# Mutations in a minibinder against a Sulfolobaceae RNA-binding protein

The target was an RNA-binding protein from Sulfolobaceae.

Target sequence: MKINQAIISVFIHETEDYNKIVNTIESFFSPLISNSKKNVTTAQGHYGNKIIILEYRFDRKSGEQFFKIILEKIETSELMLILTTIDSHIDGSKLYLRFDKQYLIAEHRLVLKEGDDVIKCIISFNTSLENIKEEIKKLVNSRIMHSKL

Starting binder sequence: MIEDELRLILAIRKGMYSVRDAIFEEYEENNEDPEDEDEDEEIREELFEAWEELFEAIIIRLFRLVLEKDDQ

Predicted structure:
Amino acid sequence: MKINQAIISVFIHETEDYNKIVNTIESFFSPLISNSKKNVTTAQGHYGNKIIILEYRFDRKSGEQFFKIILEKIETSELMLILTTIDSHIDGSKLYLRFDKQYLIAEHRLVLKEGDDVIKCIISFNTSLENIKEEIKKLVNSRIMHSKL
Amino acid sequence: MIEDELRLILAIRKGMYSVRDAIFEEYEENNEDPEDEDEDEEIREELFEAWEELFEAIIIRLFRLVLEKDDQ
């Protein structure tokens, strides 16, 4: 699947363990994460609290591998949720996925979540939405064929 | 996709994750001392894994029903 770039973005509050969150993300996407451009910036929230914005940017080749890792590690049930709701995750040629930050930290588990306290993934495709849907559908069908339930 | 059926599945999924969180919190409190791995710990791990398999299977089944209906 052709990808122009991918971006991981997460907000880290000053009360959180910065190193634990960074290590979790980098371990989950190892060894590919070393091919990304890492940016760390600090912003000030509405009440003066500090927020660290951690961003990893993947170029064309590493972006394709990044999406593969997501598809390989995500549970079939969550992948089916993406497929059934995919139109709400697409804006133009970009796929937006939001994963529960706490589930990734605690369990190395990708769980889709609405709202905040998420790890946001933005994947910019150089192909049609129908090709994305079809690849996801093929993967789901393959996984279901190996299930007796 | 039938919006009402999807909404029901999402509510079920949300409820099941709440149950899963409670079970996982109970399991993690008992595992904070890794030196206490005994036969009861192995049984608890097997029970949690069995529940995880059932959890996944239920959600997959619900989505299959919707996806098969949508394909017709």

All structures and binding changes came from computational modelling, and none was measured.

## Step 1: Y17W+F63Q

Against the starting design, the first reference, Y17W+F63Q was computed to be strongly negative for binding. Binder Y17 had hydrogen-bonded to target E78 and rested against Y103 and V111, while binder F63 had covered target M80, L81 and T84. The variant could not be placed reliably. A bulkier ring at 17 or a polar amide on the largely nonpolar patch under 63 could have been responsible.

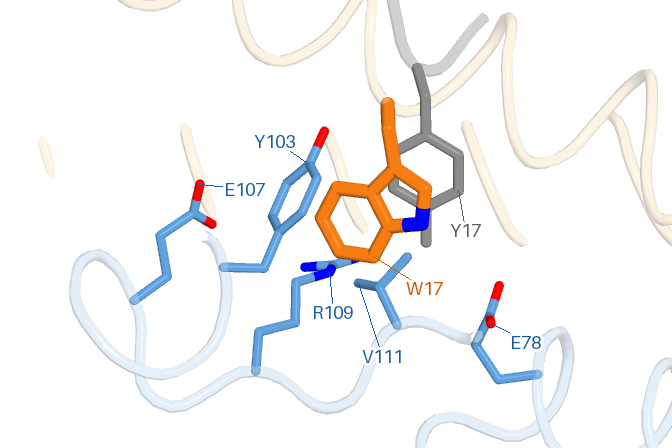
Y17W overlaid on the reference pose, with the old side chain gray, the new one orange and target E78, Y103, E107, R109 and V111 blue. The close-ups each come from a single predicted structure, whose polar contacts are dashed; a bond that most other predictions lack is treated as absent in the text.

## Step 2: Y17F+F24K+E52D

Y17F+F24K+E52D was predicted to benefit binding and became the reference. Without the hydroxyl, binder F17 lost the hydrogen bond to target E78 but stayed against Y103 and V111. Binder K24 replaced a ring contact with target E107 by a salt bridge, and the shorter D52 kept the salt bridge to target R109, although binder R20 no longer packed there. Lysine plausibly suited the acidic E107 better than phenylalanine had, but its contribution was not isolated.

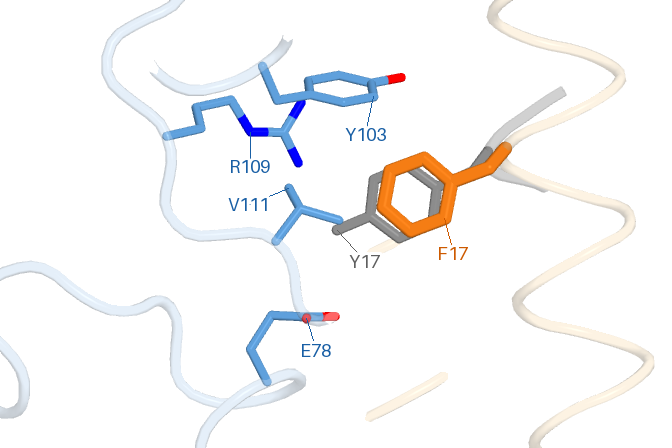
Y17F beside target E78, Y103, R109 and V111.

## Step 3: I59L+D70Q

The binder was changed by I59L+D70Q, and predicted binding was enhanced, so both mutations were carried forward. Binder L59 lay against target S77, as isoleucine had. Binder D70 had made no lasting contact, whereas Q70 touched target T84 and hydrogen-bonded to its backbone. Nearby, binder V66 took over from F63 in contacting target T84, and binder L67 reached target M80. The longer glutamine, which can donate hydrogen bonds, may explain the gain, though L59 could have contributed.

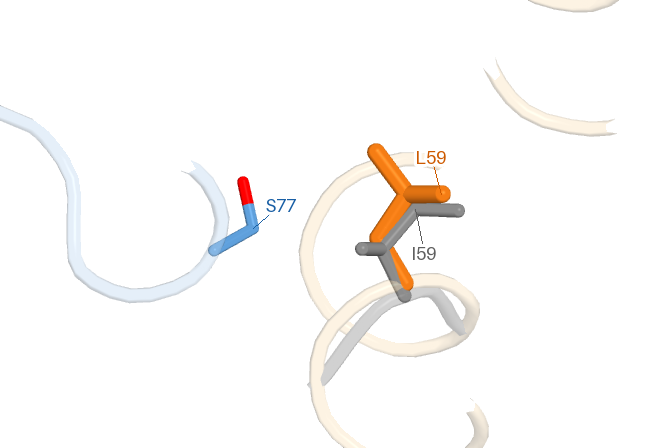
I59L beside target S77.

## Step 4: R64M+V66Q

The computed effect of R64M+V66Q on binding was strongly negative. In the reference, binder R64 had leaned on target I144, and binder V66 on target T84. No dependable pose emerged for the variant, so the loss of charge at 64 could not be separated from the replacement of a small nonpolar contact at 66 by a longer, polar side chain.

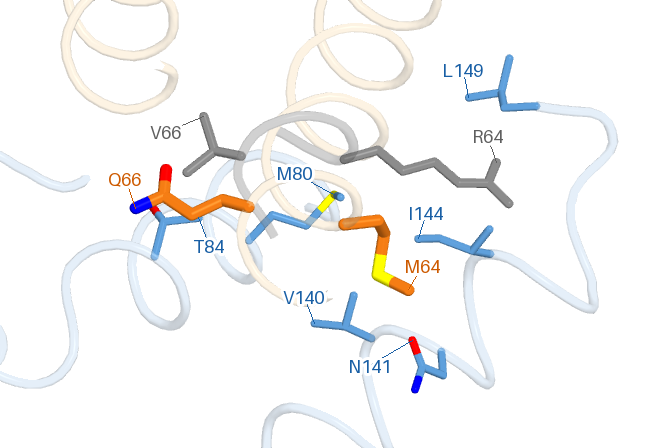
R64M+V66Q overlaid on the reference pose, near target M80, T84, V140 and I144.

## Step 5: F17H+R64A+D71N

Relative to the reference, F17H+R64A+D71N was predicted to be neutral for binding and was not kept. Binder H17 only grazed target Y103, R109 and V111. Binder A64 gave up target I144 and merely brushed M80, and N71 reduced the salt bridge with target K137 to a faint contact. Binder F63 gained target S77, while binder I60 lost target L149. These mostly thinner contacts did not explain the unchanged outcome.

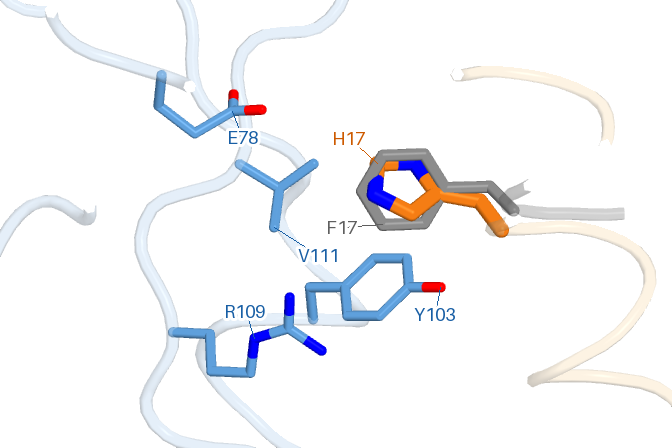
F17H beside target E78, Y103, R109 and V111.

## Step 6: L10I+I43Q+L67I

Introducing L10I+I43Q+L67I enhanced modelled binding and gave a new reference. Both isoleucines retained the leucines' partners: target L81 for binder I10, and target M80, L83 and T84 for binder I67. Binder position 43 had no persistent contact before or after, and the only addition was between binder L6 and target T84. Branching closer to the backbone may have improved the fit, but the contacts did not reveal which mutation mattered.

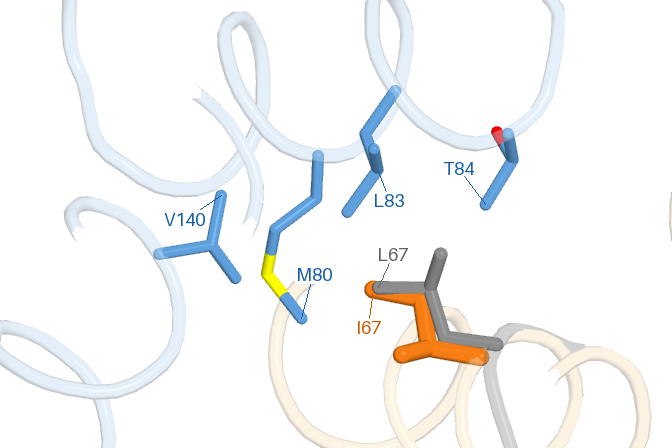
L67I beside target M80, L83, T84 and V140.

## Step 7: R13Y+F63L+R64W

Computed against the reference, R13Y+F63L+R64W was strongly negative for binding. Binder R13 had formed a salt bridge with target E78, lain along L81 and hydrogen-bonded to the L112 backbone. Binder F63 had covered target M80 and L81, and binder R64 had touched target M80 and I144. The variant had no reliable placement. Tyrosine's inability to form the salt bridge was one plausible cause, alongside the smaller side chain at 63 and the bulky ring at 64.

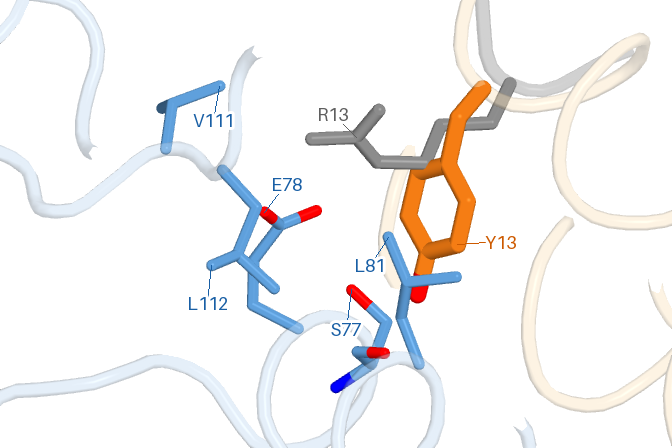
R13Y overlaid on the reference pose, near target E78, L81 and L112.

## Step 8: D40E+R64A

D40E+R64A was expected to be neutral for binding, and the reference stood. Neither acid at binder position 40 engaged the target. Binder A64 lost the arginine's packing against target M80 and I144, keeping only a marginal touch on M80. This suggested that the long, charged side chain at 64 contributed little overall.

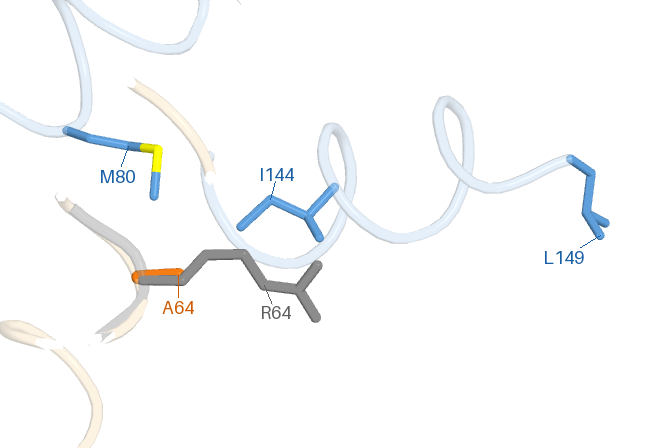
R64A beside target M80, I144 and L149.

## Step 9: E56Y+V66N

The binder received E56Y+V66N, and severe impairment of predicted binding followed. Despite lying near the like-charged target E75, binder E56 had hydrogen-bonded to the backbone of target T76 and S77 and to the S77 side chain. The variant could not be positioned with confidence, but tyrosine would probably not reproduce that carboxylate network. As in step 4, an amide also replaced binder V66, which had sat against target T84, so either mutation could have been costly.

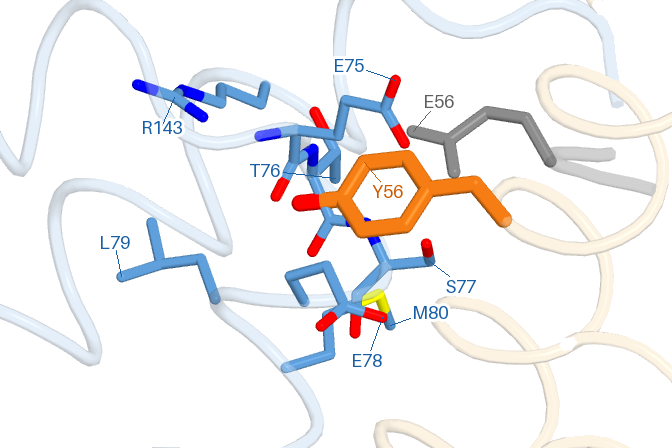
E56Y overlaid on the reference pose, near target E75, T76, S77 and E78.

## Step 10: Y27F+D40E

Computed binding was flat for Y27F+D40E, and the reference was retained. Neither binder position held a stable target contact before or after mutation, consistent with the lack of effect from removing a hydroxyl and lengthening an acidic side chain.

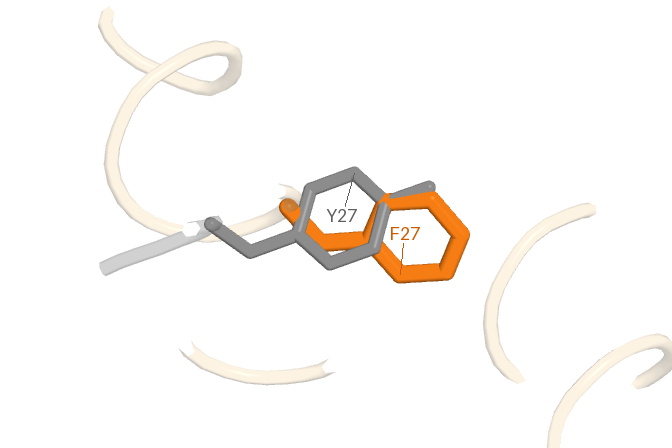
Y27F, with no target residue close enough to be drawn.

## Step 11: R20N+E56Y+I67L

R20N+E56Y+I67L was predicted to be highly detrimental to binding, and it yielded no trustworthy pose. Binder R20 had supplied a hydrogen bond to target Y103 and a salt bridge to E107, the latter impossible for a neutral asparagine. E56Y again removed the carboxylate that had engaged target T76 and S77. I67L restored a residue that earlier designs had accommodated against target M80, L83 and T84, making it the least likely cause of so large a loss.

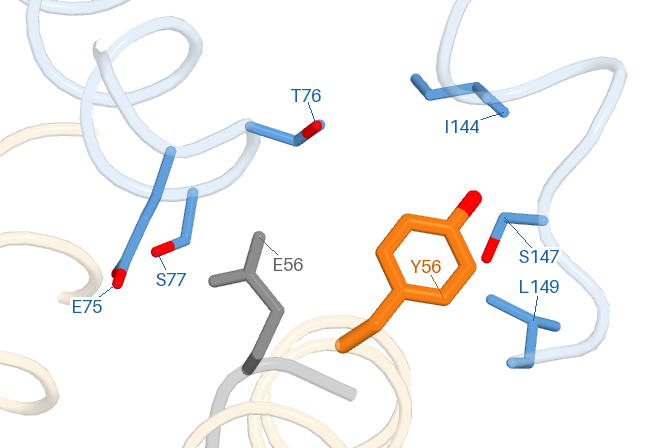
E56Y overlaid on the reference pose, with target E75, T76, S77 and L149.

## Step 12: V19G+I60V+R64A

Changing the binder by V19G+I60V+R64A had no net effect on predicted binding, and the reference stayed. Although a carbon shorter than isoleucine, binder V60 still reached target T76, S77 and M80, while binder A64 again only skimmed target M80. Binder position 19 remained out of contact. Glycine tends to destabilize helices, but no overall penalty was apparent here.

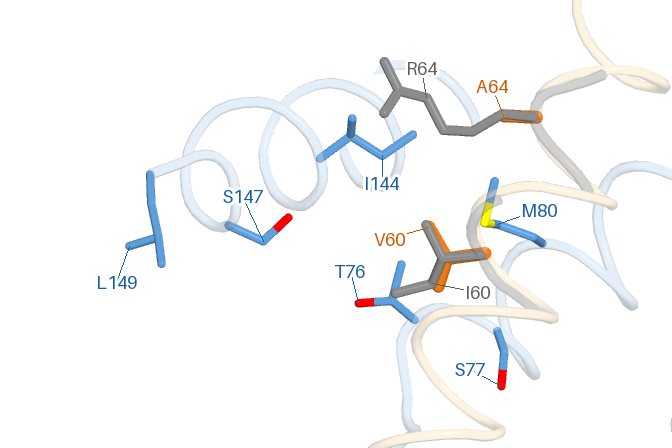
I60V+R64A beside target T76, S77, M80 and I144.

## Step 13: M16L+I60V+R64A

Compared with the reference, M16L+I60V+R64A was flat for computed binding and was not adopted. Neither methionine nor leucine at binder position 16 touched the target consistently. Binder V60 preserved the isoleucine's contacts and A64 shed most of the arginine's, supporting the view that both positions tolerated these smaller side chains.

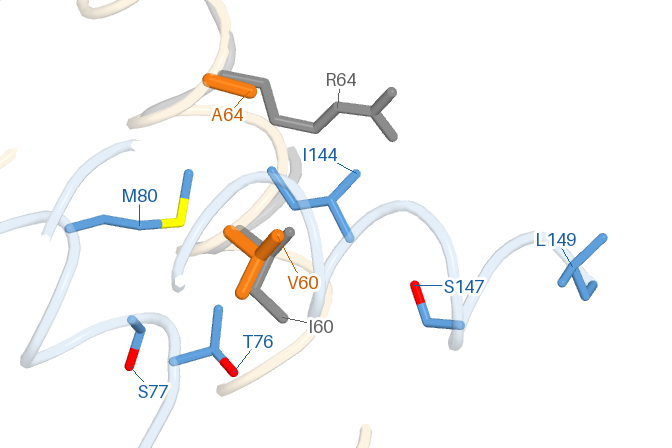
I60V+R64A with target T76, S77, M80, I144 and L149.

## Step 14: F17H+F63Y+Q70S

F17H+F63Y+Q70S was predicted to be detrimental to binding and was dropped. Binder H17 stayed against target V111 and exchanged packing on Y103 for a hydrogen bond. Binder Y63 kept target M80 and L81 and added S77. The short binder S70 lost the hydrogen bond to the target T84 backbone, and binder V66 and I67 lost target T84 and L83, respectively. Because H17 had appeared in a neutral variant in step 5, loosening at the end of the binder's second helix, through S70, Y63 or both, was the likelier explanation.

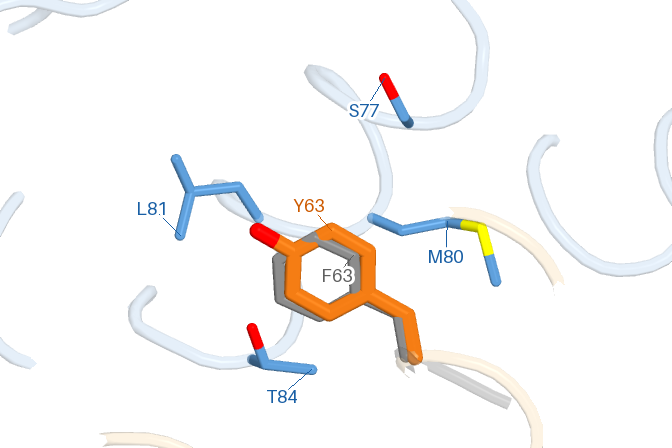
F63Y beside target S77, M80, L81 and T84.

## Step 15: D33A+I60V+R64A

Applying D33A+I60V+R64A left modelled binding about the same, and the reference was unchanged. Binder position 33 lay in a loop and made no sustained target contact as either residue. Once more, binder V60 held target T76, S77 and M80, and the loss of target I144 by binder A64 carried no evident cost.

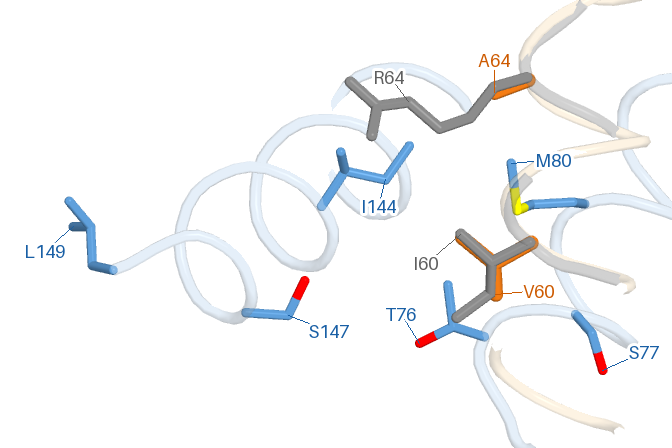
I60V+R64A near target T76, S77, M80 and I144.

## Step 16: R13Y+A57P+I67V

The computed outcome of R13Y+A57P+I67V was strongly negative for binding, with no credible bound arrangement. As in step 7, the binder lost the arginine that had engaged target E78, L81 and L112. Proline replaced binder A57, which had touched target L149, and may have distorted the second helix. Binder V67 also offered less bulk to target M80, L83 and T84. These possible costs could not be separated.

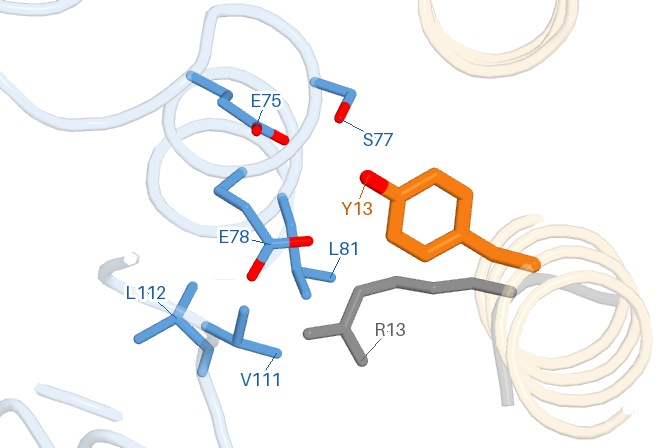
R13Y overlaid on the reference pose, with target E78, L81, V111 and L112.

## Y17F+F24K+E52D+I59L+D70Q+L10I+I43Q+L67I

The best design combined the mutations of steps 2, 3 and 6. It was predicted to bind far better than the starting design, and its interface was modelled with confidence.

Final binder sequence: MIEDELRLIIAIRKGMFSVRDAIKEEYEENNEDPEDEDEDEEQREELFEAWDELFEAILIRLFRLVIEKQDQ

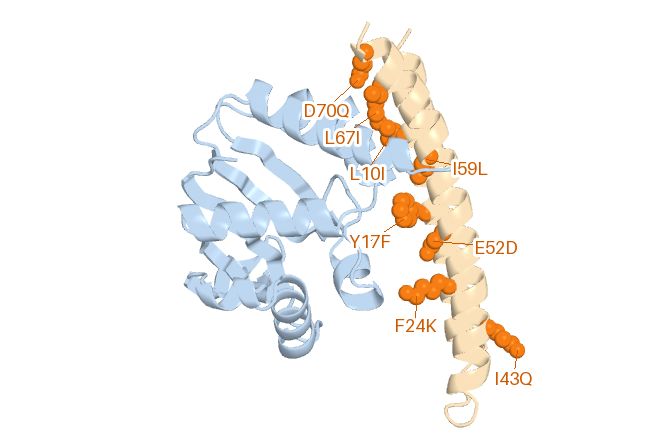
The final complex, with the target pale blue, the binder pale orange and the side chains that differ from the start as orange spheres.

## What the predictions favored

The predictions favored two binder helices covering target M80, L81, L83 and T84 with nonpolar side chains, supplied by binder L6, I10, I60, F63, V66 and I67. Binder L59 lay against target S77, and the ring of binder F17 covered target Y103 and V111.

Around this core, the favored design matched charges and bonded to the target backbone. It placed basic binder residues opposite target acids (R13 with E78, and R20 and K24 with E107) and an acid at binder position 52 opposite target R109. The carboxylate of binder E56 engaged target T76 and S77, and the long amide of binder Q70 reached target T84.

Valine at binder position 60, alanine at 64 and the substitutions tried at 16, 19, 27, 33 and 40 appeared tolerable, without predicted gain. The predictions disfavored variants with tyrosine at 13 or 56, an amide at 66, proline at 57 or any tested replacement of F63. Because every step combined mutations, these preferences for individual positions remained inferences.